# Tuning a minibinder against Toll-like receptor 1

The target is Toll-like receptor 1 from oysters (Ostreidae), possibly a single domain of it: MQYEPKENYQFDVFLSFSDEDYAWVVNILYNELTKQGIHVSFPDKDFVPGISKADELLRCIDDSRKVVFVITEEFLACGWESYVVQMTVTHAFNTHREGSLIILIKNNIALERMPKDLKYVWWAVQTVNLSDFQNNPDDLWHHVCTMIRSS

The starting minibinder, our first parent sequence, is: NFYHENLSKEEKVRAVRGAFKAREYIKERERQGVEPKESFEEFVEKTKDKYSKDQFDFMREMLFN

Predicted starting complex, target first:
């Protein structure tokens, strides 16, 4: 009768980030989220070796309620991350999960520099800029977790 | 930018999905030697009963800007 959204996900959030940001993402972001009880997925943890990266990407984003893009200069310079953005946005819109996209801006980066597929859906994404929380790190993590937990 | 203001959220969601479908059509037609802007207008004609003019304008901006 009425369309019912998917209610059970293996992960609360999938993290998309440049390999150059691995240390910060894993040692800071991942650790803070897991301290708050958030179930986190990312490629090095959850991709099965020997299966194509594209297939594993699709599986992991389908198994995650939210997706966080960690936007840095290194992220914007990476062709694979552009592909990940395209696949993730397409999947979110095709599965009625357009509200699942979270943009975490680690460095002050202007909207016009965002990947095209994010720019044209910016009206649907949730955003957080780390520069807004430099003096209030506990407020940052509370805010990020609230965005991940939101419907 | 004016097309964004004339569309509801639901209409924009449908237009984004339409743009992804058009992107796949364009890729296939490009392999057959058709220019992307020409093949987009083929897509418009084939789907004119599914999307509004403003939605097609949104797709055009998304795909070609």
């Amino acid at each position: 009768m009425q369309y019912e959204p998917k209610e059970n996900y293996q992960f609360d959030v999938f993290l998309s980030f440049s390999d150059e940001d691995y240390a910060w993402v894993v040692n800071i972001l991942y650790n803070e989220l897991t301290k708050q009880g958030i179930h986190v997925s990312f490629p090095d943890k959850d991709f099965v070796p020997g299966i194509s990266k594209a297939d594993e990407l699709l599986r992991c984003i389908d198994d995650s309620r939210k997706v966080v893009f960690v936007i840095t200069e290194e992220f914007l310079a990476c062709g694979w991350e552009s592909y990940v953005v395209q696949m993730t946005v397409t999947h979110a819109f095709n599965t009625h999960r357009e509200g699942s996209l979270i943009i975490l801006i680690k460095n002050n980066i202007a909207l016009e520099r965002m990947p095209k597929d994010l720019k044209y859906v910016w009206w649907a994404v949730q955003t957080v800029n780390l520069s807004d929380f430099q003096n209030n790190p506990d407020d940052l993590w509370h805010h990020v977790c609230t965005m991940i937990r939101s419907s | 930018n004016f097309y964004h203001e004339n569309l509801s959220k639901e209409e924009k969601v449908r237009a984004v999905r339409g743009a992804f479908k058009a992107r796949e059509y364009i890729k296939e037609r490009e392999r057959q030697g058709v220019e992307p802007k020409e093949s987009f207008e083929e897509f418009v004609e084939k789907t004119k009963d599914k999307y509004s003019k403003d939605q097609f304008d949104f797709m055009r901006e998304m795909l070609f800007n």

All structures here, and every rise, fall or standstill in affinity, are computational estimates, not measurements.

## The first helix and its neighbors

What do the swaps F20K, F58Y and N65A do? The binder's F20 rests on the target's V89, T90 and F93, while F58 grazes Y120 and W123, and N65 grazes K116 and Y120. Predicted affinity decreases sharply, with no reliable model of the complex. A charge against that largely nonpolar patch may be costly, though any of the swaps could contribute.

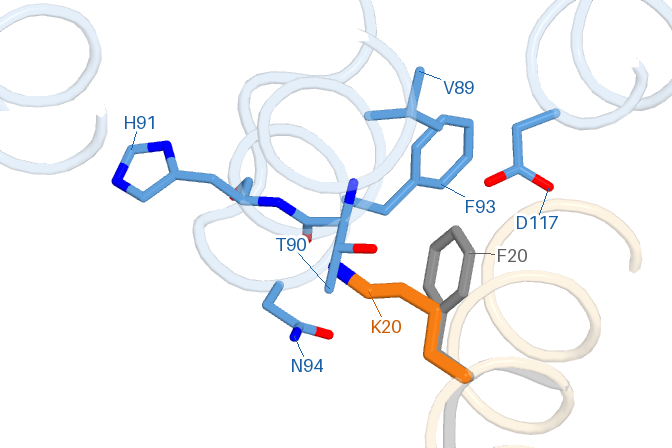
F20K, overlaid on the parent's pose near target V89, T90 and F93, with the old side chain gray, the new one orange and target residues blue. These views use one predicted model apiece and draw its polar contacts as dashes; the discussion ignores those that don't recur across predictions.

How about V13T, R23D and F58I? V13 nestles against the target's F93, E98 and W123, R23 forms a salt bridge with D117, and F58 is peripheral. The decrease in predicted affinity is large, and the binder's placement becomes uncertain. Threonine puts a hydroxyl between aromatic rings, and aspartate would repel D117, so either could be responsible.

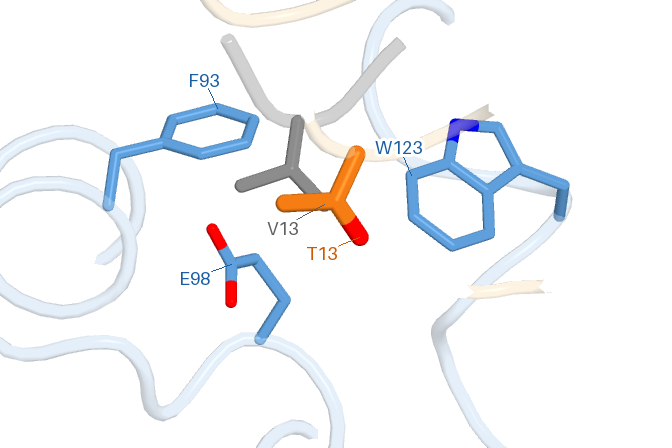
V13T beside target F93, E98 and W123.

Does anything change with K9L and E61L? K9 lies against the target's W123, and E61 against Y120. Predicted affinity holds steady, so the parent sequence stays. L9 still meets W123, L61 makes a backbone hydrogen bond to Y120, and the binder's V16 now reaches W123. Neither charge seems essential.

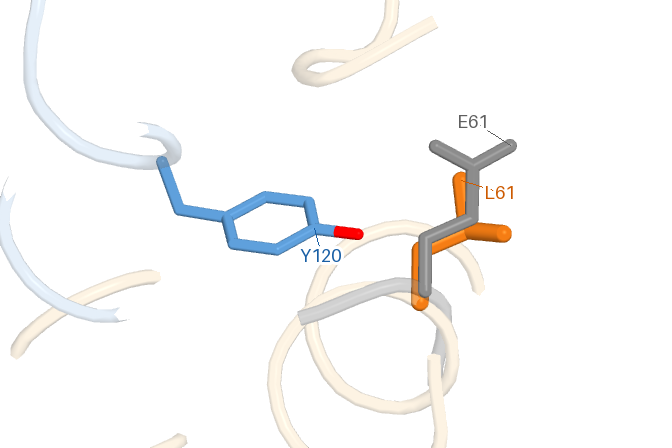
E61L beside target Y120.

What if F20A alone trims the ring that rests on the target's V89, T90 and F93? Predicted affinity increases, and this becomes the parent sequence. A20 only brushes T90, but the binder's F2 gains contact with L111, R23 with Q86, and F58 with Y120, while V13 and R17 lose touch with E98. The bulky ring may have kept the rest of the binder from settling.

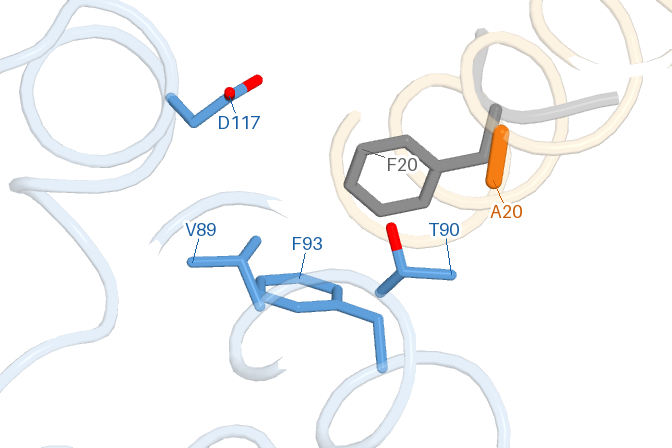
F20A near target V89, T90, F93 and D117.

Where do V13Q, L63F and N65V lead? V13 sits against the target's F93 and W123, L63's backbone hydrogen-bonds to K116, and N65 skims K116 and Y120. Predicted affinity decreases steeply, and no dependable pose emerges. Phenylalanine could still make a backbone bond, so the longer, polar glutamine at 13 is a plausible cause.

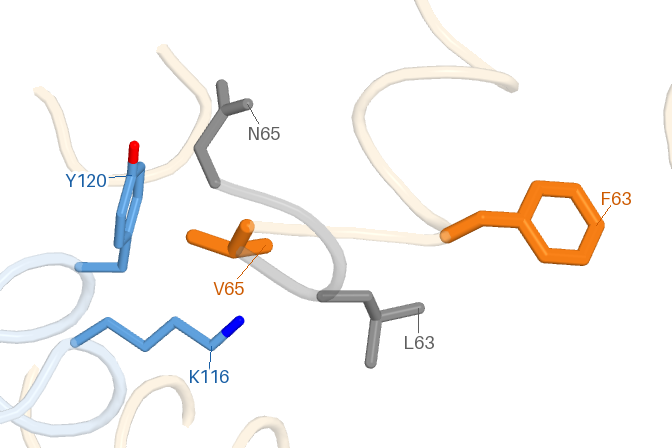
L63F and N65V, overlaid on the parent's pose near target K116 and Y120.

## The N-terminal loop and the surface around target W123

What comes of Y3V, H4T and R17L? Y3 leans on the target's W122 and W123, and H4 grazes Y120. R17 lies along F93, hydrogen-bonding to its backbone and to H96. The result is a large decrease in predicted affinity, without a trustworthy complex. Leucine's side chain cannot make R17's hydrogen bonds, which may explain the loss.

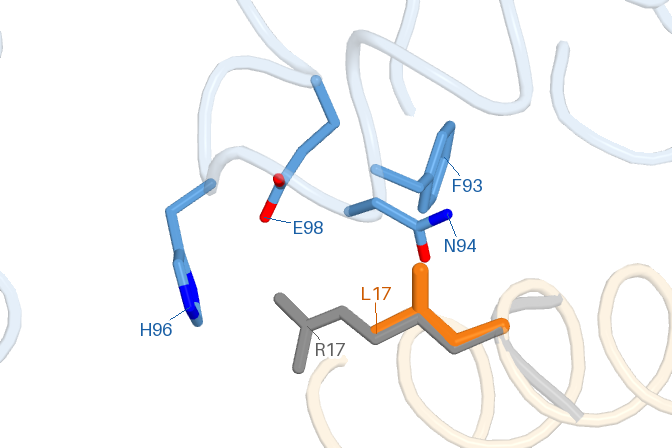
R17L, overlaid on the parent's pose near target F93, N94, H96 and E98.

How does K9L fare alongside V16Y? K9 touches the target's W123, and V16 fits against F93 and V121. Predicted affinity decreases greatly, leaving the binding mode unresolved. Since K9L was tolerated earlier, tyrosine is probably too large for valine's space.

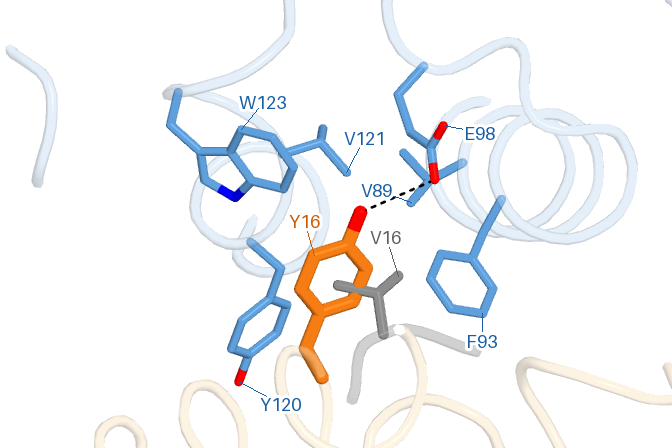
V16Y among target V89, F93, Y120, V121 and W123.

What happens with K12E, V13L and E61Y? K12 contacts the target's W123, V13 meets F93 and W123, and E61 meets Y120. Predicted affinity decreases sharply, and the model finds no convincing fit. Even leucine may crowd position 13, and lysine probably suits a tryptophan face better than glutamate does, but these effects cannot be separated.

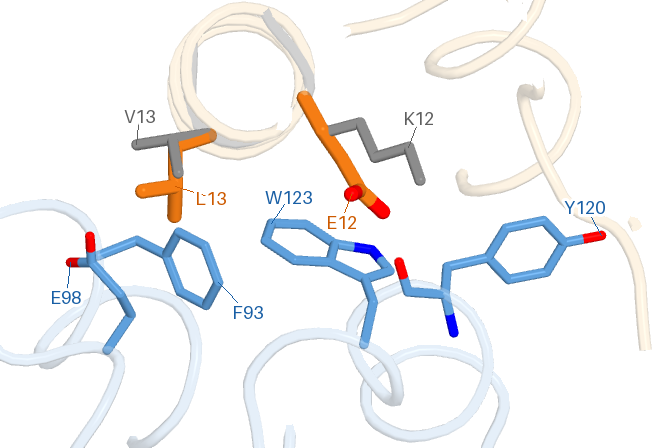
V13L and K12E, overlaid on the parent's pose near target F93, E98, Y120 and W123.

And Y3F with V13K? Y3 rests on the target's W122 and W123, and V13 on F93 and W123. A steep decrease in predicted affinity follows, with the pose in doubt. Y3F removes only a hydroxyl, so the long, charged lysine in valine's nonpolar niche is the likelier cause.

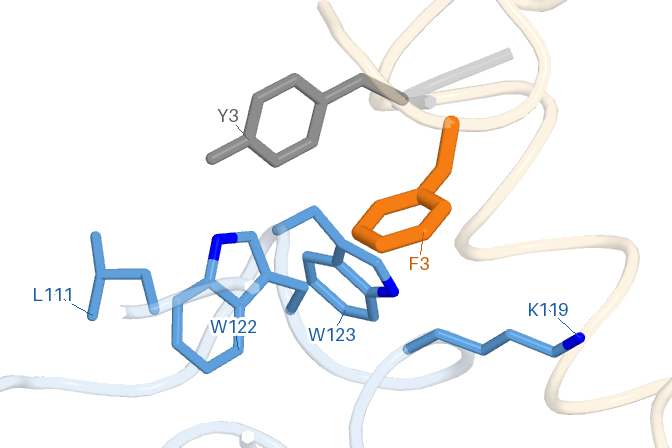
Y3F near target L111, K119, W122 and W123.

What about F2Y with Y3D? F2 touches the target's L111, K119 and Y120, and Y3 covers W122 and W123. Predicted affinity increases, and both swaps enter the parent sequence. Y2 keeps K119 and Y120, D3 only skims W123, and the binder's R17 regains its salt bridge with E98. A ring at 3 appears dispensable, and a more polar loop may sit more comfortably, though neither swap can take sole credit.

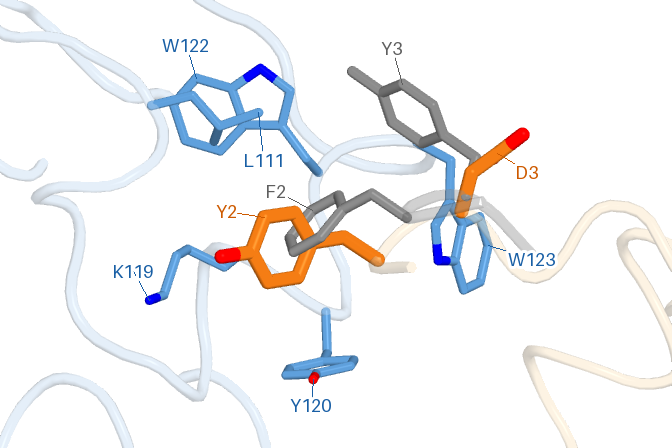
F2Y and Y3D near target L111, K119, Y120, W122 and W123.

What follows from K9R, A19V and E61D? K9 lies on the target's W123, A19 has no lasting target contact, and E61 touches Y120. Predicted affinity increases, and all three swaps are carried forward. R9 keeps the W123 contact and adds a hydrogen bond to its backbone. V19 stays clear of the target, D61 still meets Y120, and the binder's M62 gains a backbone hydrogen bond to K116. Arginine's reach offers an explanation, but the gain belongs to the set.

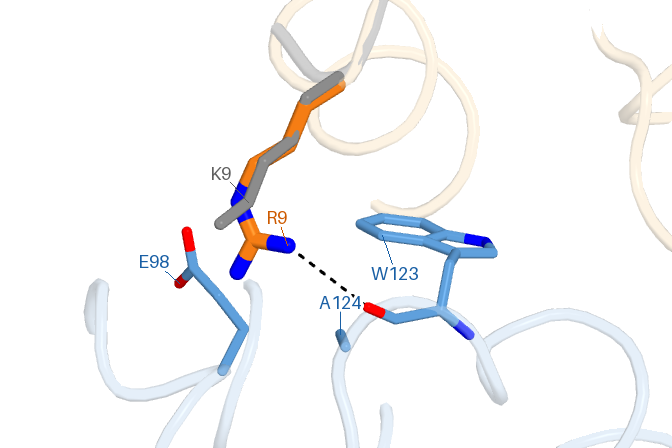
K9R near target E98, W123 and A124.

How do K12L, R17H and F64L compare? K12 lies against the target's W123, R17 hydrogen-bonds to F93 and H96, and F64 brushes K116. Predicted affinity decreases markedly, and the complex cannot be modelled reliably. Histidine may be too short to make arginine's bonds, and leucine at 12 may suit W123 less well.

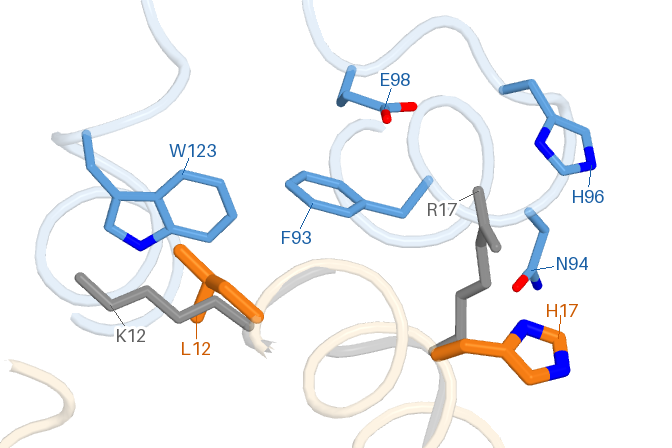
R17H and K12L, overlaid on the parent's pose near target F93, H96, E98 and W123.

What of K12Y, R17K and N65R? The old side chains meet the target at W123, at F93 and H96, and lightly at K116 and Y120, respectively. The decrease in predicted affinity is again large, with no credible pose. Lysine keeps the charge at 17 but lacks arginine's flat, multi-donor tip, so charge alone may not suffice. The other swaps could also interfere.

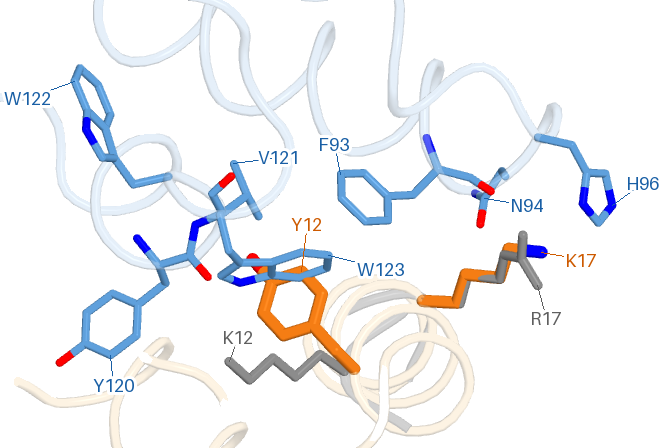
K12Y and R17K, overlaid on the parent's pose near target F93, H96, Y120 and W123.

## The rim of the interface

What do H4F and K27Y bring? H4 grazes the target's Y120, and K27 has no regular partner on the target. Predicted affinity decreases sharply. F4 settles on W123, Y27 brushes Q86, and the binder's D61 hydrogen-bonds to Y120. However, Y2 leaves K119 and Y120, and R9 loses its bond to the W123 backbone. The new ring at 4 may displace its neighbors.

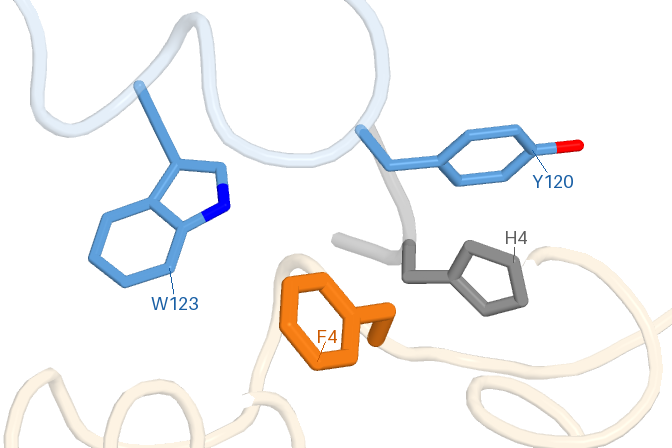
H4F near target Y120 and W123.

Where do N1P, R23A and F64L take the design? N1 skims the target's Y120, R23 touches Q86 and pairs with D117, and F64 skims K116. Predicted affinity decreases. None of the new residues keeps a steady hold on the target, and the missing salt bridge is the most likely cost.

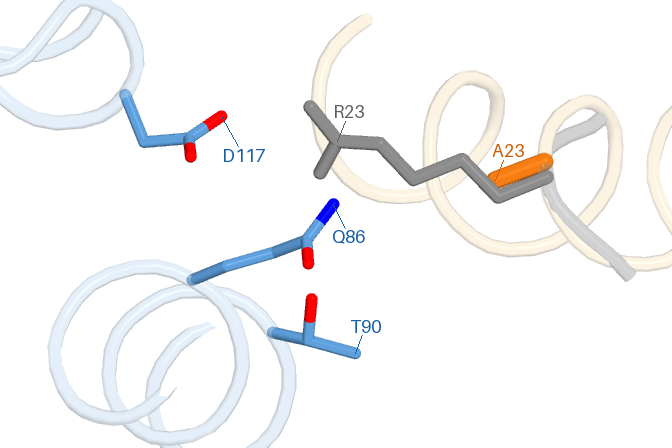
R23A near target Q86, T90 and D117.

What if H4F is paired with K46L? H4 lightly touches the target's Y120, while K46, in the second helix, makes no lasting contact. Predicted affinity decreases, though less than with K27Y. L46 stays off the target, and F4 again lands on W123, with the same gain at D61 and losses at Y2 and R9.

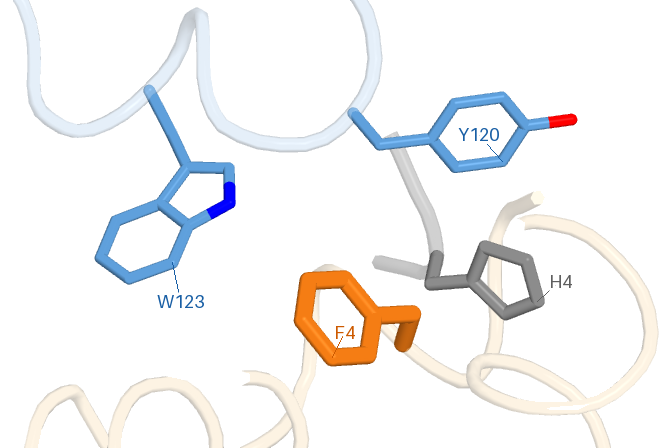
H4F, from the variant with K46L, near target Y120 and W123.

And if H4F comes with E35S? H4 brushes the target's Y120, and E35 sits in a loop without steady target contact. Here too predicted affinity decreases. S35 finds no partner, and the same rearrangement appears around F4. Its recurrence with different companion swaps points to H4F, perhaps because it costs R9 its hydrogen bond.

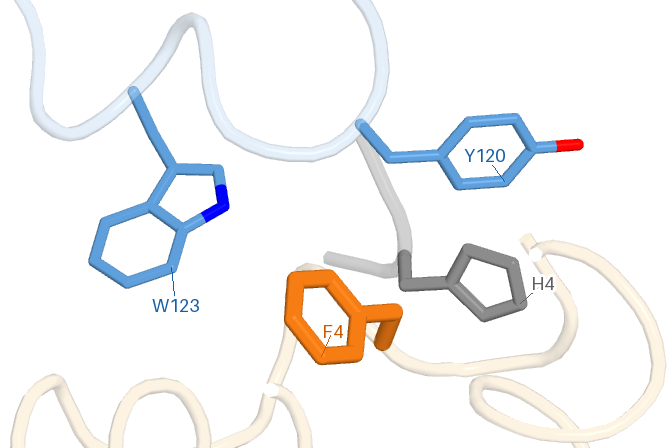
H4F, from the variant with E35S, near target Y120 and W123.

What does Y2S do alone, given that Y2 rests on the target's K119 and Y120? Predicted affinity is essentially unchanged, and the parent sequence stays. S2 merely grazes Y120, and the binder's M62 loses its backbone bond to K116. Those contacts seem to contribute little.

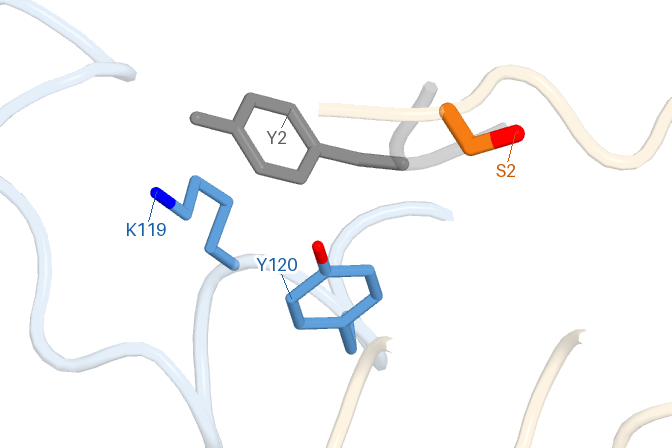
Y2S near target K119 and Y120.

## What the target asks of a binder

The best design carries F2Y, Y3D, K9R, A19V, F20A and E61D. Its predicted affinity is far above that of the start, and its interface is modelled with confidence.

Its sequence is: NYDHENLSREEKVRAVRGVAKAREYIKERERQGVEPKESFEEFVEKTKDKYSKDQFDFMRDMLFN

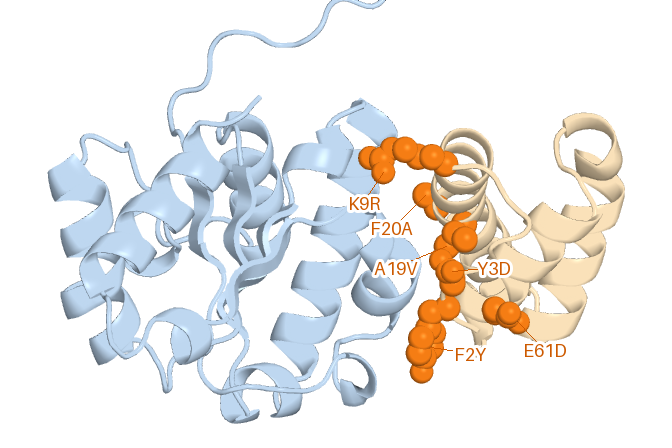
The final complex, with the target pale blue, the binder pale orange and side chains that differ from the start as orange spheres.

The predictions favor a first helix that fits closely against the target's F93, V121 and W123, with compact valines at binder positions 13 and 16 and a small alanine at 20. Around these, they favor long, basic side chains: R9 and K12 on W123, R17 hydrogen-bonding to F93 and H96, and R23 pairing with D117. Much of this is inferred from grouped swaps, whereas F20A was tested alone.

In the third helix, the binder's F58, D61 and M62 gather around the target's Y120, while M62 and L63 bond to K116 through their backbones. Position 61 tolerates acidic or aliphatic residues, and positions 2 and 3 need no ring.

The predictions argue against larger or more polar residues at 13, bulk at 16 or 20, lysine at 20, replacing K12, R17 or R23, and phenylalanine at 4, where a new contact with W123 comes at the expense of existing ones.